# Mutating a minibinder against a Leptospira TfoX family protein

The target was a TfoX family protein from Leptospira.

Target sequence: MAINEKLLERVRKSLEGQTNVEEKKMFGGLCFMVNGKMCICIRNDEIMCRIDPETIESILSKKKARQMIHNGHLMKGFVYVNEEDIKTKKEIEYWIQLSLDYNQKSPPAKKKVKKTKIKIPTKKKSSMPHS

Starting binder sequence: SEEEEAEELKGELDDALFVYEELLENIIEPRRKLGKSSRLNRDVRRRFRRMKKSVLAVFRYAKRRGMDLRRVLRRIKRFVKGKYRRLKRLLLNN

The two are predicted to dock like this:
Amino acid sequence: MAINEKLLERVRKSLEGQTNVEEKKMFGGLCFMVNGKMCICIRNDEIMCRIDPETIESILSKKKARQMIHNGHLMKGFVYVNEEDIKTKKEIEYWIQLSLDYNQKSPPAKKKVKKTKIKIPTKKKSSMPHS
Amino acid sequence: SEEEEAEELKGELDDALFVYEELLENIIEPRRKLGKSSRLNRDVRRRFRRMKKSVLAVFRYAKRRGMDLRRVLRRIKRFVKGKYRRLKRLLLNN
């Protein structure tokens, strides 16, 4: 899997303070699940952001992004943003914050995760050892 | 390689399951705002999650037995789509 390591690092840094983050391979890329719900994914030179579906039309009128369509199905609230349109820290954090904001609003995913979250990990894995 | 292909096909399964679950959530969310049955919403979510567990188990079994994973995946996708359509109909009709 060829992942954009610089873009991955930018996203990981933006999520360092977030609890209950899990990384998962999906859609040919790496997805960050926050509180059991997909939040942001990285694929090729793009991020995919899950944002409030009710804000999509307004946001797309102002920002370059494209809606996710999978097998002919419009995935409401899912947008892809090319790295070329998020060159600055301010630009990428705009999208990350929208995604985190929506994640907090969404109903919690049904999961059998035990009460854990305890201590903050003292070490983070910036790269996963796998093929 | 065979292991790389199996990983790719598993990814396709994960993608499909996620997509259909999100499509159901797109139907459930407006229902909540309109005050429609929360019990039905929970039942639909539970039924879909149970189906997810089952098809993932079938895929793992097929992988362990060296079965034709492309053919198995095609059958699983057809089953998942059918389940989605039935659950969607329940939500739209109630």

Every structure here was predicted, and every effect on binding was judged from the modelled interface rather than measured.

## Variant 1: D14M and E29L

Predicted affinity decreased with D14M and E29L, so the starting design remained the parent. On the binder's first helix, Asp14 had only grazed target Met26, and Glu29 had made no lasting contact. With both acids replaced by hydrophobic residues, the binder could not be placed reliably on the target. Such sparse contacts did not explain the loss.

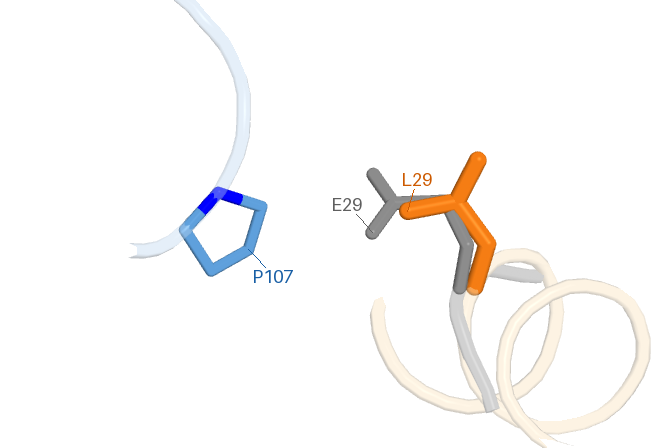
E29L near target Pro107, overlaid on the parent's pose, with the old side chain in gray, the new one in orange and the target in blue. Here and below, any dashes link polar atoms that lie close in one sampled model; some don't hold up in repeat predictions, and the text doesn't count them.

## Variant 2: F18N and E22R

F18N with E22R brought a large predicted loss. Binder Phe18 had nestled among target Met26, Phe27, Met38 and Phe78, while binder Glu22 had formed a salt bridge with target Arg50 and rested against Met75 and Phe78. The variant had no well-defined binding mode. Either mutation could have been responsible: a small, polar asparagine covers a hydrophobic patch poorly, and an arginine would bring positive charge toward Arg50.

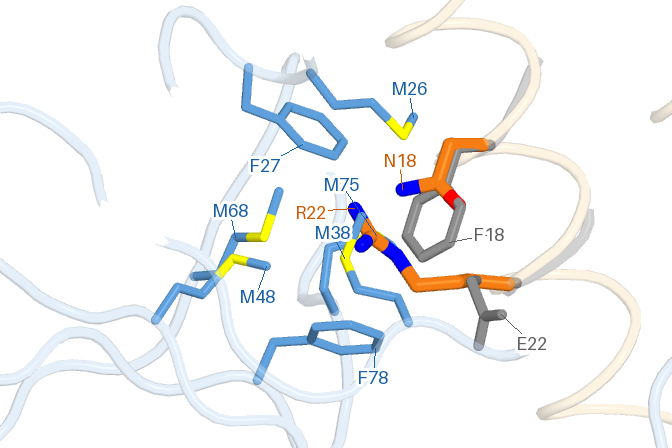
F18N and E22R on the parent's pose, with target Met26, Phe27, Met38, Met75 and Phe78.

## Variant 3: E22F and N26T

With E22F and N26T, the modelled interface deteriorated. The binder adopted a different pose, in which its Phe22 lay against target Met26, Met38, Met48 and Phe78, and the salt bridge to target Arg50 was gone. Binder Asn26 had leaned on target Lys76, whereas Thr26 found no consistent partner. The new hydrophobic contacts apparently did not make up for what the original arrangement had offered.

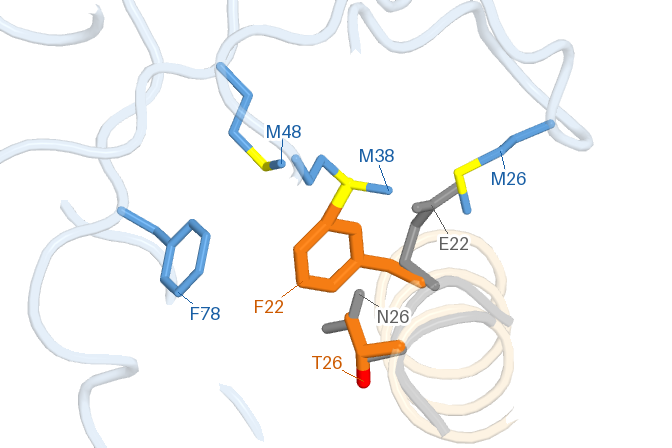
E22F and N26T with target Met26, Met38, Met48 and Phe78, the parent overlaid on the variant's pose.

## Variant 4: D14I and D15W

Computed binding went down sharply for D14I and D15W. Binder Asp15 had sat against target Phe27 and hydrogen-bonded to its backbone, while binder Asp14 had brushed target Met26. No dependable pose emerged for the variant. A backbone hydrogen bond requires a close approach, which a bulky tryptophan may have prevented, although its effect could not be separated from that of D14I.

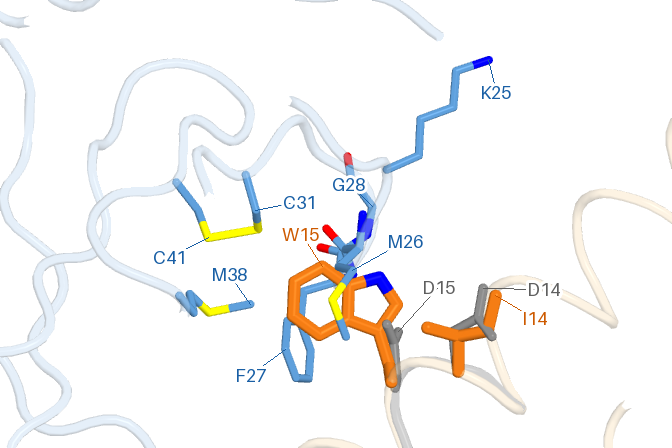
D14I and D15W on the parent's pose, near target Lys25, Met26, Phe27 and Gly28.

## Variant 5: E7M and F18V

Combining E7M with F18V greatly decreased predicted affinity and left the binder's placement uncertain. Binder Glu7 had no regular target contact in this parent, so suspicion fell mainly on position 18. Valine is hydrophobic but short and branched, and it probably could not span target Met26, Phe27, Met38 and Phe78 as the phenylalanine ring had.

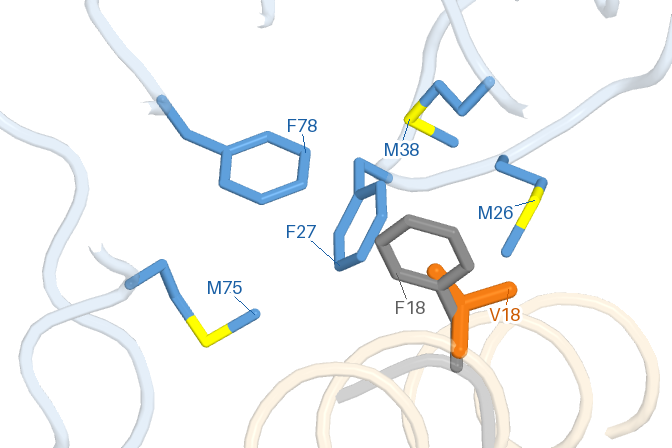
F18V on the parent's pose, among target Met26, Phe27, Met38 and Phe78.

## Variant 6: D15Y and V19M

The modelled interface deteriorated severely under D15Y and V19M. In the parent, binder Asp15 had bonded to the backbone of target Phe27, and binder Val19 had fitted against target Phe27, His70 and Met75. The variant gave no trustworthy pose. Both replacements were larger and lay one helical turn apart, so crowding around Phe27 was a plausible cause.

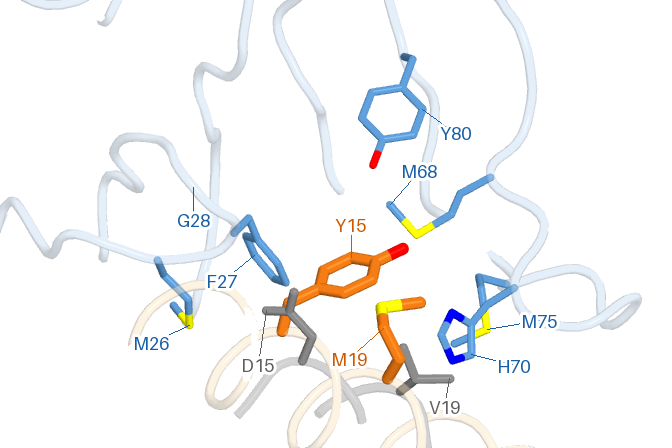
D15Y and V19M beside target Phe27, Met68, His70 and Met75.

## Variant 7: D15T and E22Q

Predicted affinity increased with D15T and E22Q, and this variant became the parent. Binder Thr15 kept both the packing against target Phe27 and the hydrogen bond to its backbone. Binder Gln22 replaced the salt bridge to target Arg50 with a hydrogen bond, and still touched target Met75 but no longer Phe78. The pose shifted, and binder Asp14 settled against target Met26.

Threonine may have suited this largely hydrophobic spot because it can hydrogen-bond without burying a charge. The two mutations came together, however, so neither could be credited alone.

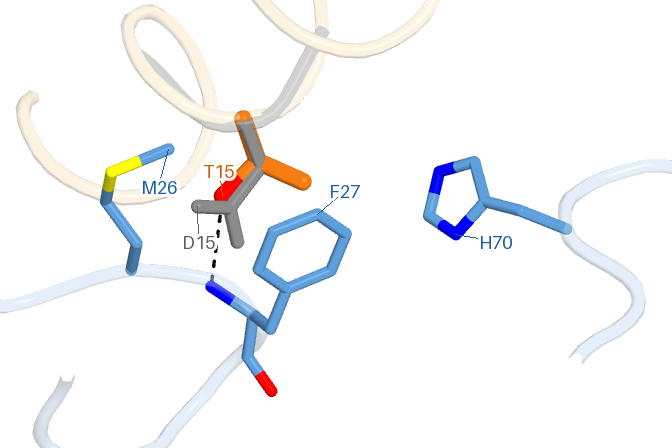
D15T with target Met26, Phe27 and His70, the previous binder overlaid on the variant's pose.

## Variant 8: R60T and Y61E

R60T and Y61E left computed binding essentially unchanged and were not kept. On the binder's second helix, Arg60 had lain against target Ile118 and hydrogen-bonded to its backbone. In the variant's shifted pose, Thr60 lost those contacts, and Glu61, like Tyr61 before it, had no steady partner. The link to Ile118 therefore seemed dispensable, a reminder that a modelled contact need not contribute much.

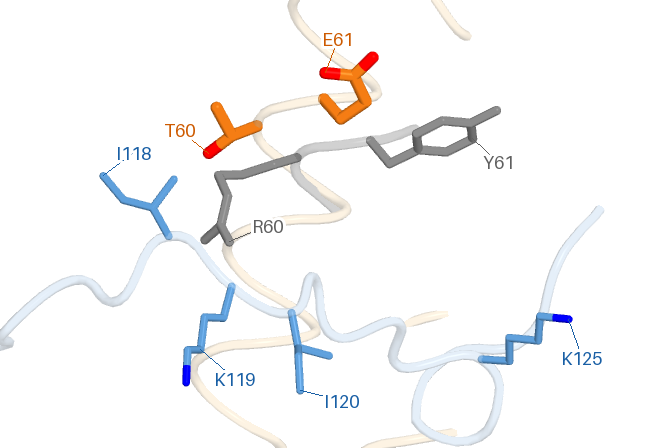
R60T and Y61E near target Ile118, Lys119, Ile120 and Lys125.

## Variant 9: G11E and R60W

A large predicted loss followed G11E and R60W, with no reliable structure for the complex. Binder Gly11 had skimmed target Lys25 and Met26, and binder Arg60 had held target Ile118. Since losing the Ile118 contact had been tolerated in variant 8, a lack of room for glutamate at position 11 was a reasonable guess. Interference from the large tryptophan remained possible too.

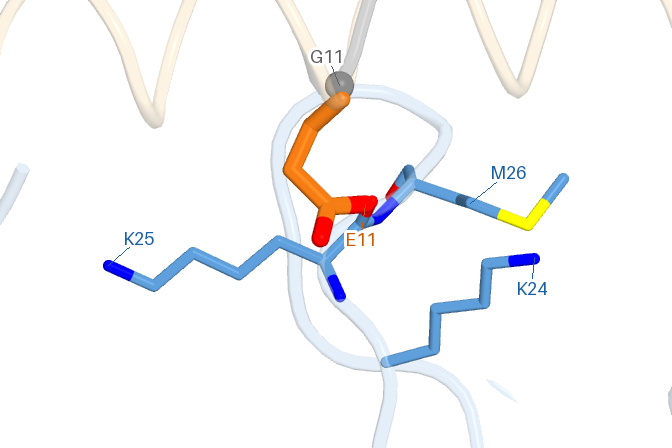
G11E on the parent's pose, next to target Lys24, Lys25 and Met26.

## Variant 10: F18W and R64K

F18W and R64K sent computed binding steeply down, and the binder found no convincing position. R64K was a conservative swap at a binder site with no persistent target contact. Binder Phe18, by contrast, had occupied the patch formed by target Met26, Phe27, Met38 and Phe78. Tryptophan preserved the aromatic character, but its double ring was probably too large for that space.

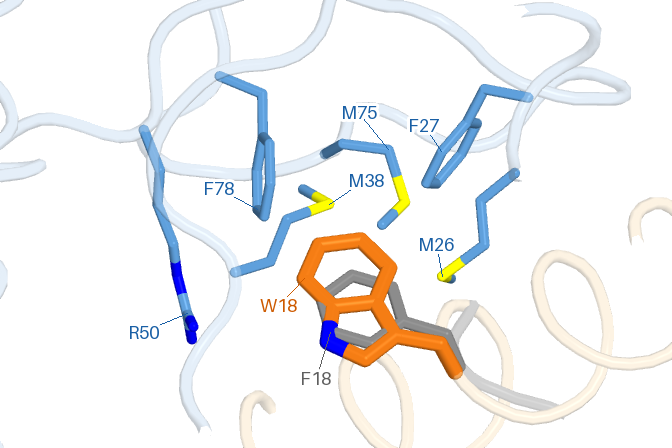
F18W on the parent's pose, among target Met26, Phe27, Met38 and Phe78.

## Variant 11: D14P and V19R

With D14P and V19R, predicted affinity decreased greatly and the pose became ambiguous. Binder Asp14 had rested on target Met26, and binder Val19 on target Phe27, His70 and Met75. Each mutation offered a possible explanation. Proline lacks the backbone amide hydrogen that a helix uses and can kink it, while arginine would put a long, charged side chain where a compact hydrophobic one had fitted.

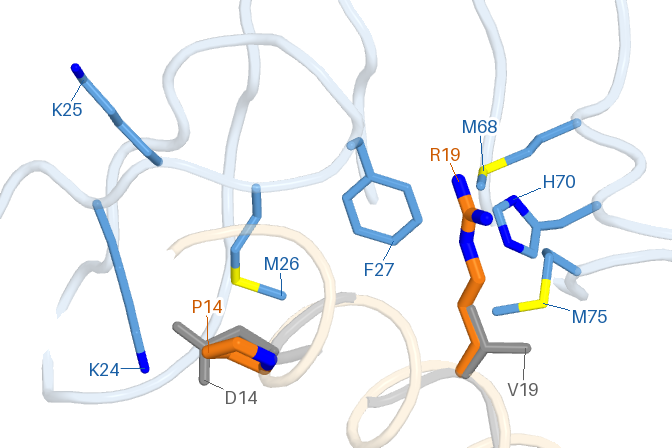
D14P and V19R on the parent's pose, with target Met26, Phe27, His70 and Met75.

## Variant 12: E7R and D14S

The pair E7R and D14S caused a heavy predicted loss. In this parent, unlike the starting design, binder Glu7 had formed a salt bridge with target Lys25, and binder Asp14 had packed against target Met26. The variant could not be positioned with confidence. Reversing the charge at position 7 likely turned attraction into repulsion, and the smaller serine may have offered Met26 less surface.

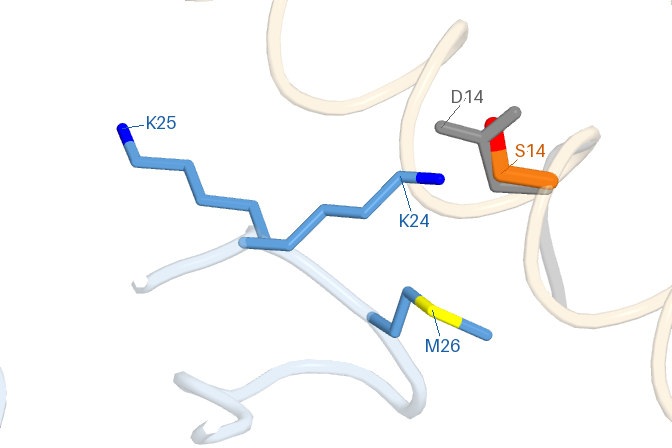
D14S on the parent's pose, beside target Lys24, Lys25 and Met26.

## Variant 13: E8D and Q22E

The modelled interface improved with E8D and Q22E, making this variant the parent, with Thr15 retained. Binder Glu8 had touched target Met1, but in the shifted pose the shorter Asp8 formed a salt bridge with target Lys25. Binder position 22 returned to glutamate, restoring the salt bridge to target Arg50 while staying against Met75.

Better charge pairing at either site could have produced the predicted gain. The result also showed that glutamine at position 22 was not essential.

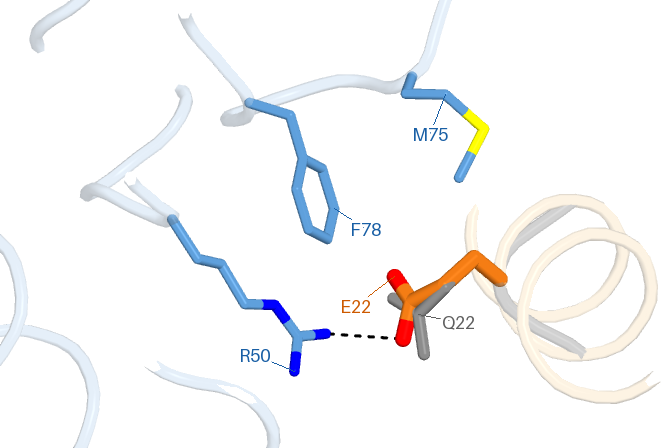
Q22E with target Arg50, Met75 and Phe78, the previous binder overlaid on the variant's pose.

## Variant 14: G11S and F18Q

Computed binding fell far below the parent's with G11S and F18Q, and no clear binding mode remained. Glutamine, like asparagine earlier, put a polar amide where binder Phe18 had met target Met26, Phe27, Met38 and Phe78, presumably a poor match for those nonpolar side chains. Serine may also have crowded target Lys25 and Met26, which binder Gly11 had touched only lightly.

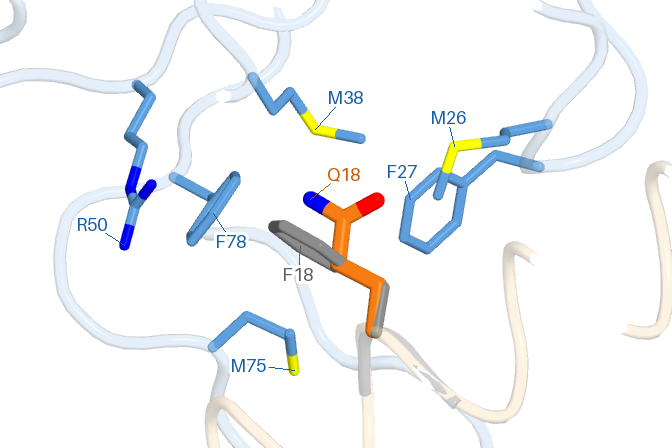
F18Q on the parent's pose, among target Met26, Phe27, Met38 and Phe78.

## Variant 15: E7Y and F18Y

E7Y together with F18Y gave a predicted loss. The pose shifted, but binder Tyr18 still reached target Met26, Phe27, Met38 and Phe78, consistent with a single aromatic ring fitting there. Binder Tyr7 lay against target Lys25 without the salt bridge that Glu7 had made. The cost may have come from that missing charge pair, from placing a hydroxyl in the hydrophobic patch, or from both.

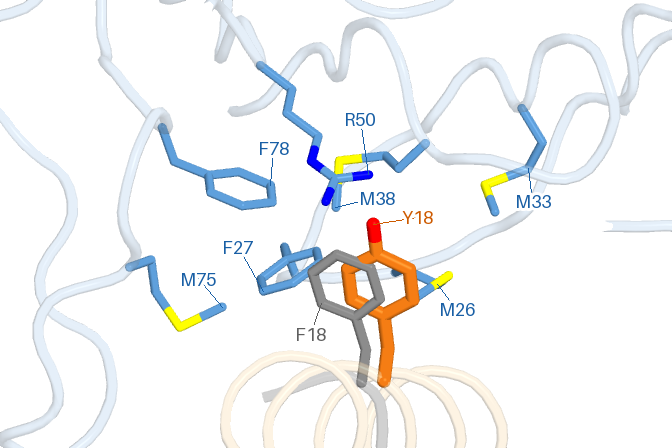
F18Y surrounded by target Met26, Phe27, Met33, Met38 and Phe78.

## Variant 16: E4L and E22F

Under E4L and E22F, the modelled interface deteriorated drastically. Binder Glu4 had made only glancing contact with target Met1 and Pro121, whereas binder Glu22 had paired with target Arg50 and leaned on Met75. Unlike variant 3, which also carried Phe22, this one yielded no credible pose. Both results suggested that Arg50 favored a polar partner, though neither tested E22F alone.

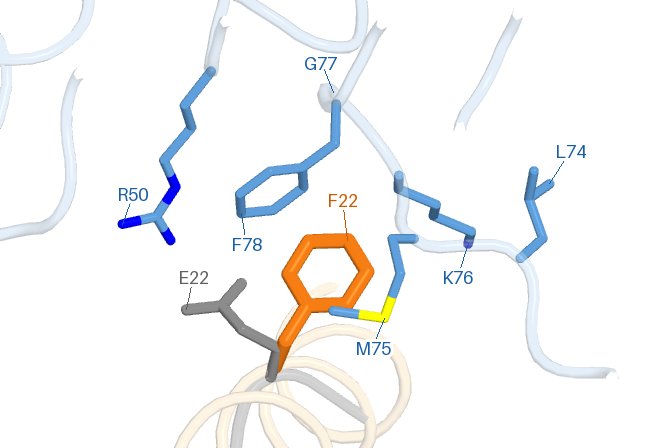
E22F on the parent's pose, near target Arg50, Met75, Lys76 and Phe78.

## Variant 17: T15M and L23E

Predicted affinity decreased sharply with T15M and L23E. Binder Met15 packed against target Phe27, Met68 and His70 but lacked threonine's hydrogen bond to the Phe27 backbone. Binder Leu23 had rested on target His73, while Glu23 scarcely reached target Leu74 and Met75.

The effects spread as the pose shifted. Binder Asp8 lost its salt bridge to target Lys25, binder Asp14 moved from target Met26 to Phe27, and binder Phe18 also parted from Met26. The new packing seemed to come at the expense of the helix's wider alignment.

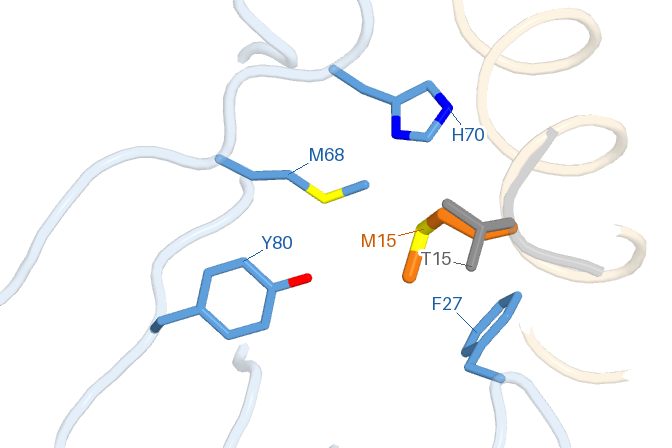
T15M with target Phe27, Met68, His70 and Tyr80, the parent overlaid on the variant's pose.

## Variant 18: E4Y and D14I

E4Y and D14I produced a large predicted loss, leaving the binder's position unresolved. Binder Glu4 had lain just within reach of target Met1 and Pro121, and binder Asp14 had sat against target Met26. Isoleucine might seem a natural partner for methionine, so these contacts offered no clear explanation. Every variant that replaced Asp14 had fared worse, though always alongside a second mutation.

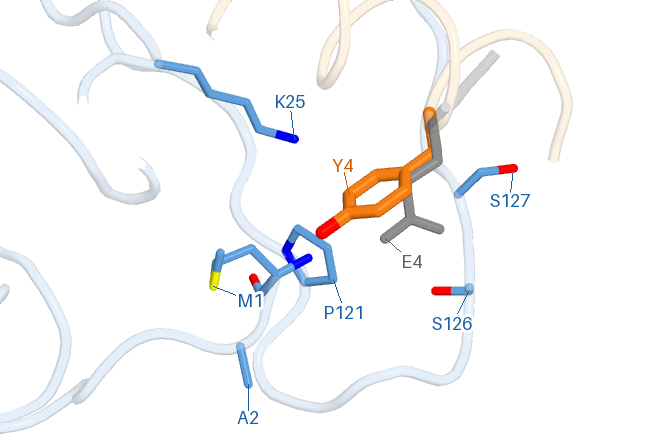
E4Y on the parent's pose, near target Met1, Ala2, Lys25 and Pro121.

## The final design

The best design was variant 13, with a confidently modelled interface and far higher predicted affinity than the start. It carried E8D and D15T, position 22 having returned to its original glutamate.

Final binder sequence: SEEEEAEDLKGELDTALFVYEELLENIIEPRRKLGKSSRLNRDVRRRFRRMKKSVLAVFRYAKRRGMDLRRVLRRIKRFVKGKYRRLKRLLLNN

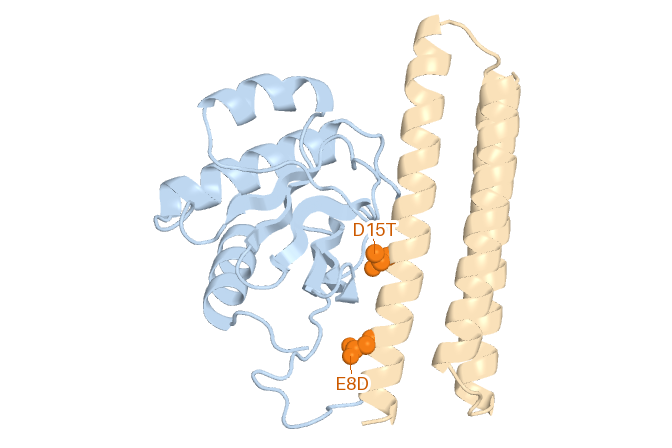
The whole final complex, with the target in pale blue, the binder in pale orange and the side chains that differ from the start as orange spheres.

## What this target wants from a binder

The predictions favored an interface carried by the binder's first helix, with a hydrophobic center. Binder Phe18 covered target Met26, Phe27, Met38 and Phe78, and the compact binder Val19 met target Phe27, His70 and Met75. Variants with a smaller, larger or amide-bearing side chain at position 18 all lost ground, and only the tyrosine variant kept a defined pose. Position 15 was best served by a small polar residue, threonine in the best design, able to hydrogen-bond to the backbone of target Phe27.

Around this center, the models favored acids facing the target's basic residues: binder Glu7 and Asp8 toward Lys25, and binder Glu22 toward Arg50, where glutamine was also accepted. Binder Asp14, Leu23 and Asn26 added packing against target Met26, His73 and Lys76, respectively. The second helix's contact with target Ile118 appeared optional.

Because mutations came in pairs, the warnings for single positions are inferences. The predictions favored keeping binder Gly11 and Asp14, and avoiding bulk at 15, long side chains at 19, positive charge at 7 or 22, phenylalanine at 22, an acid at 23 and proline within the binding helix.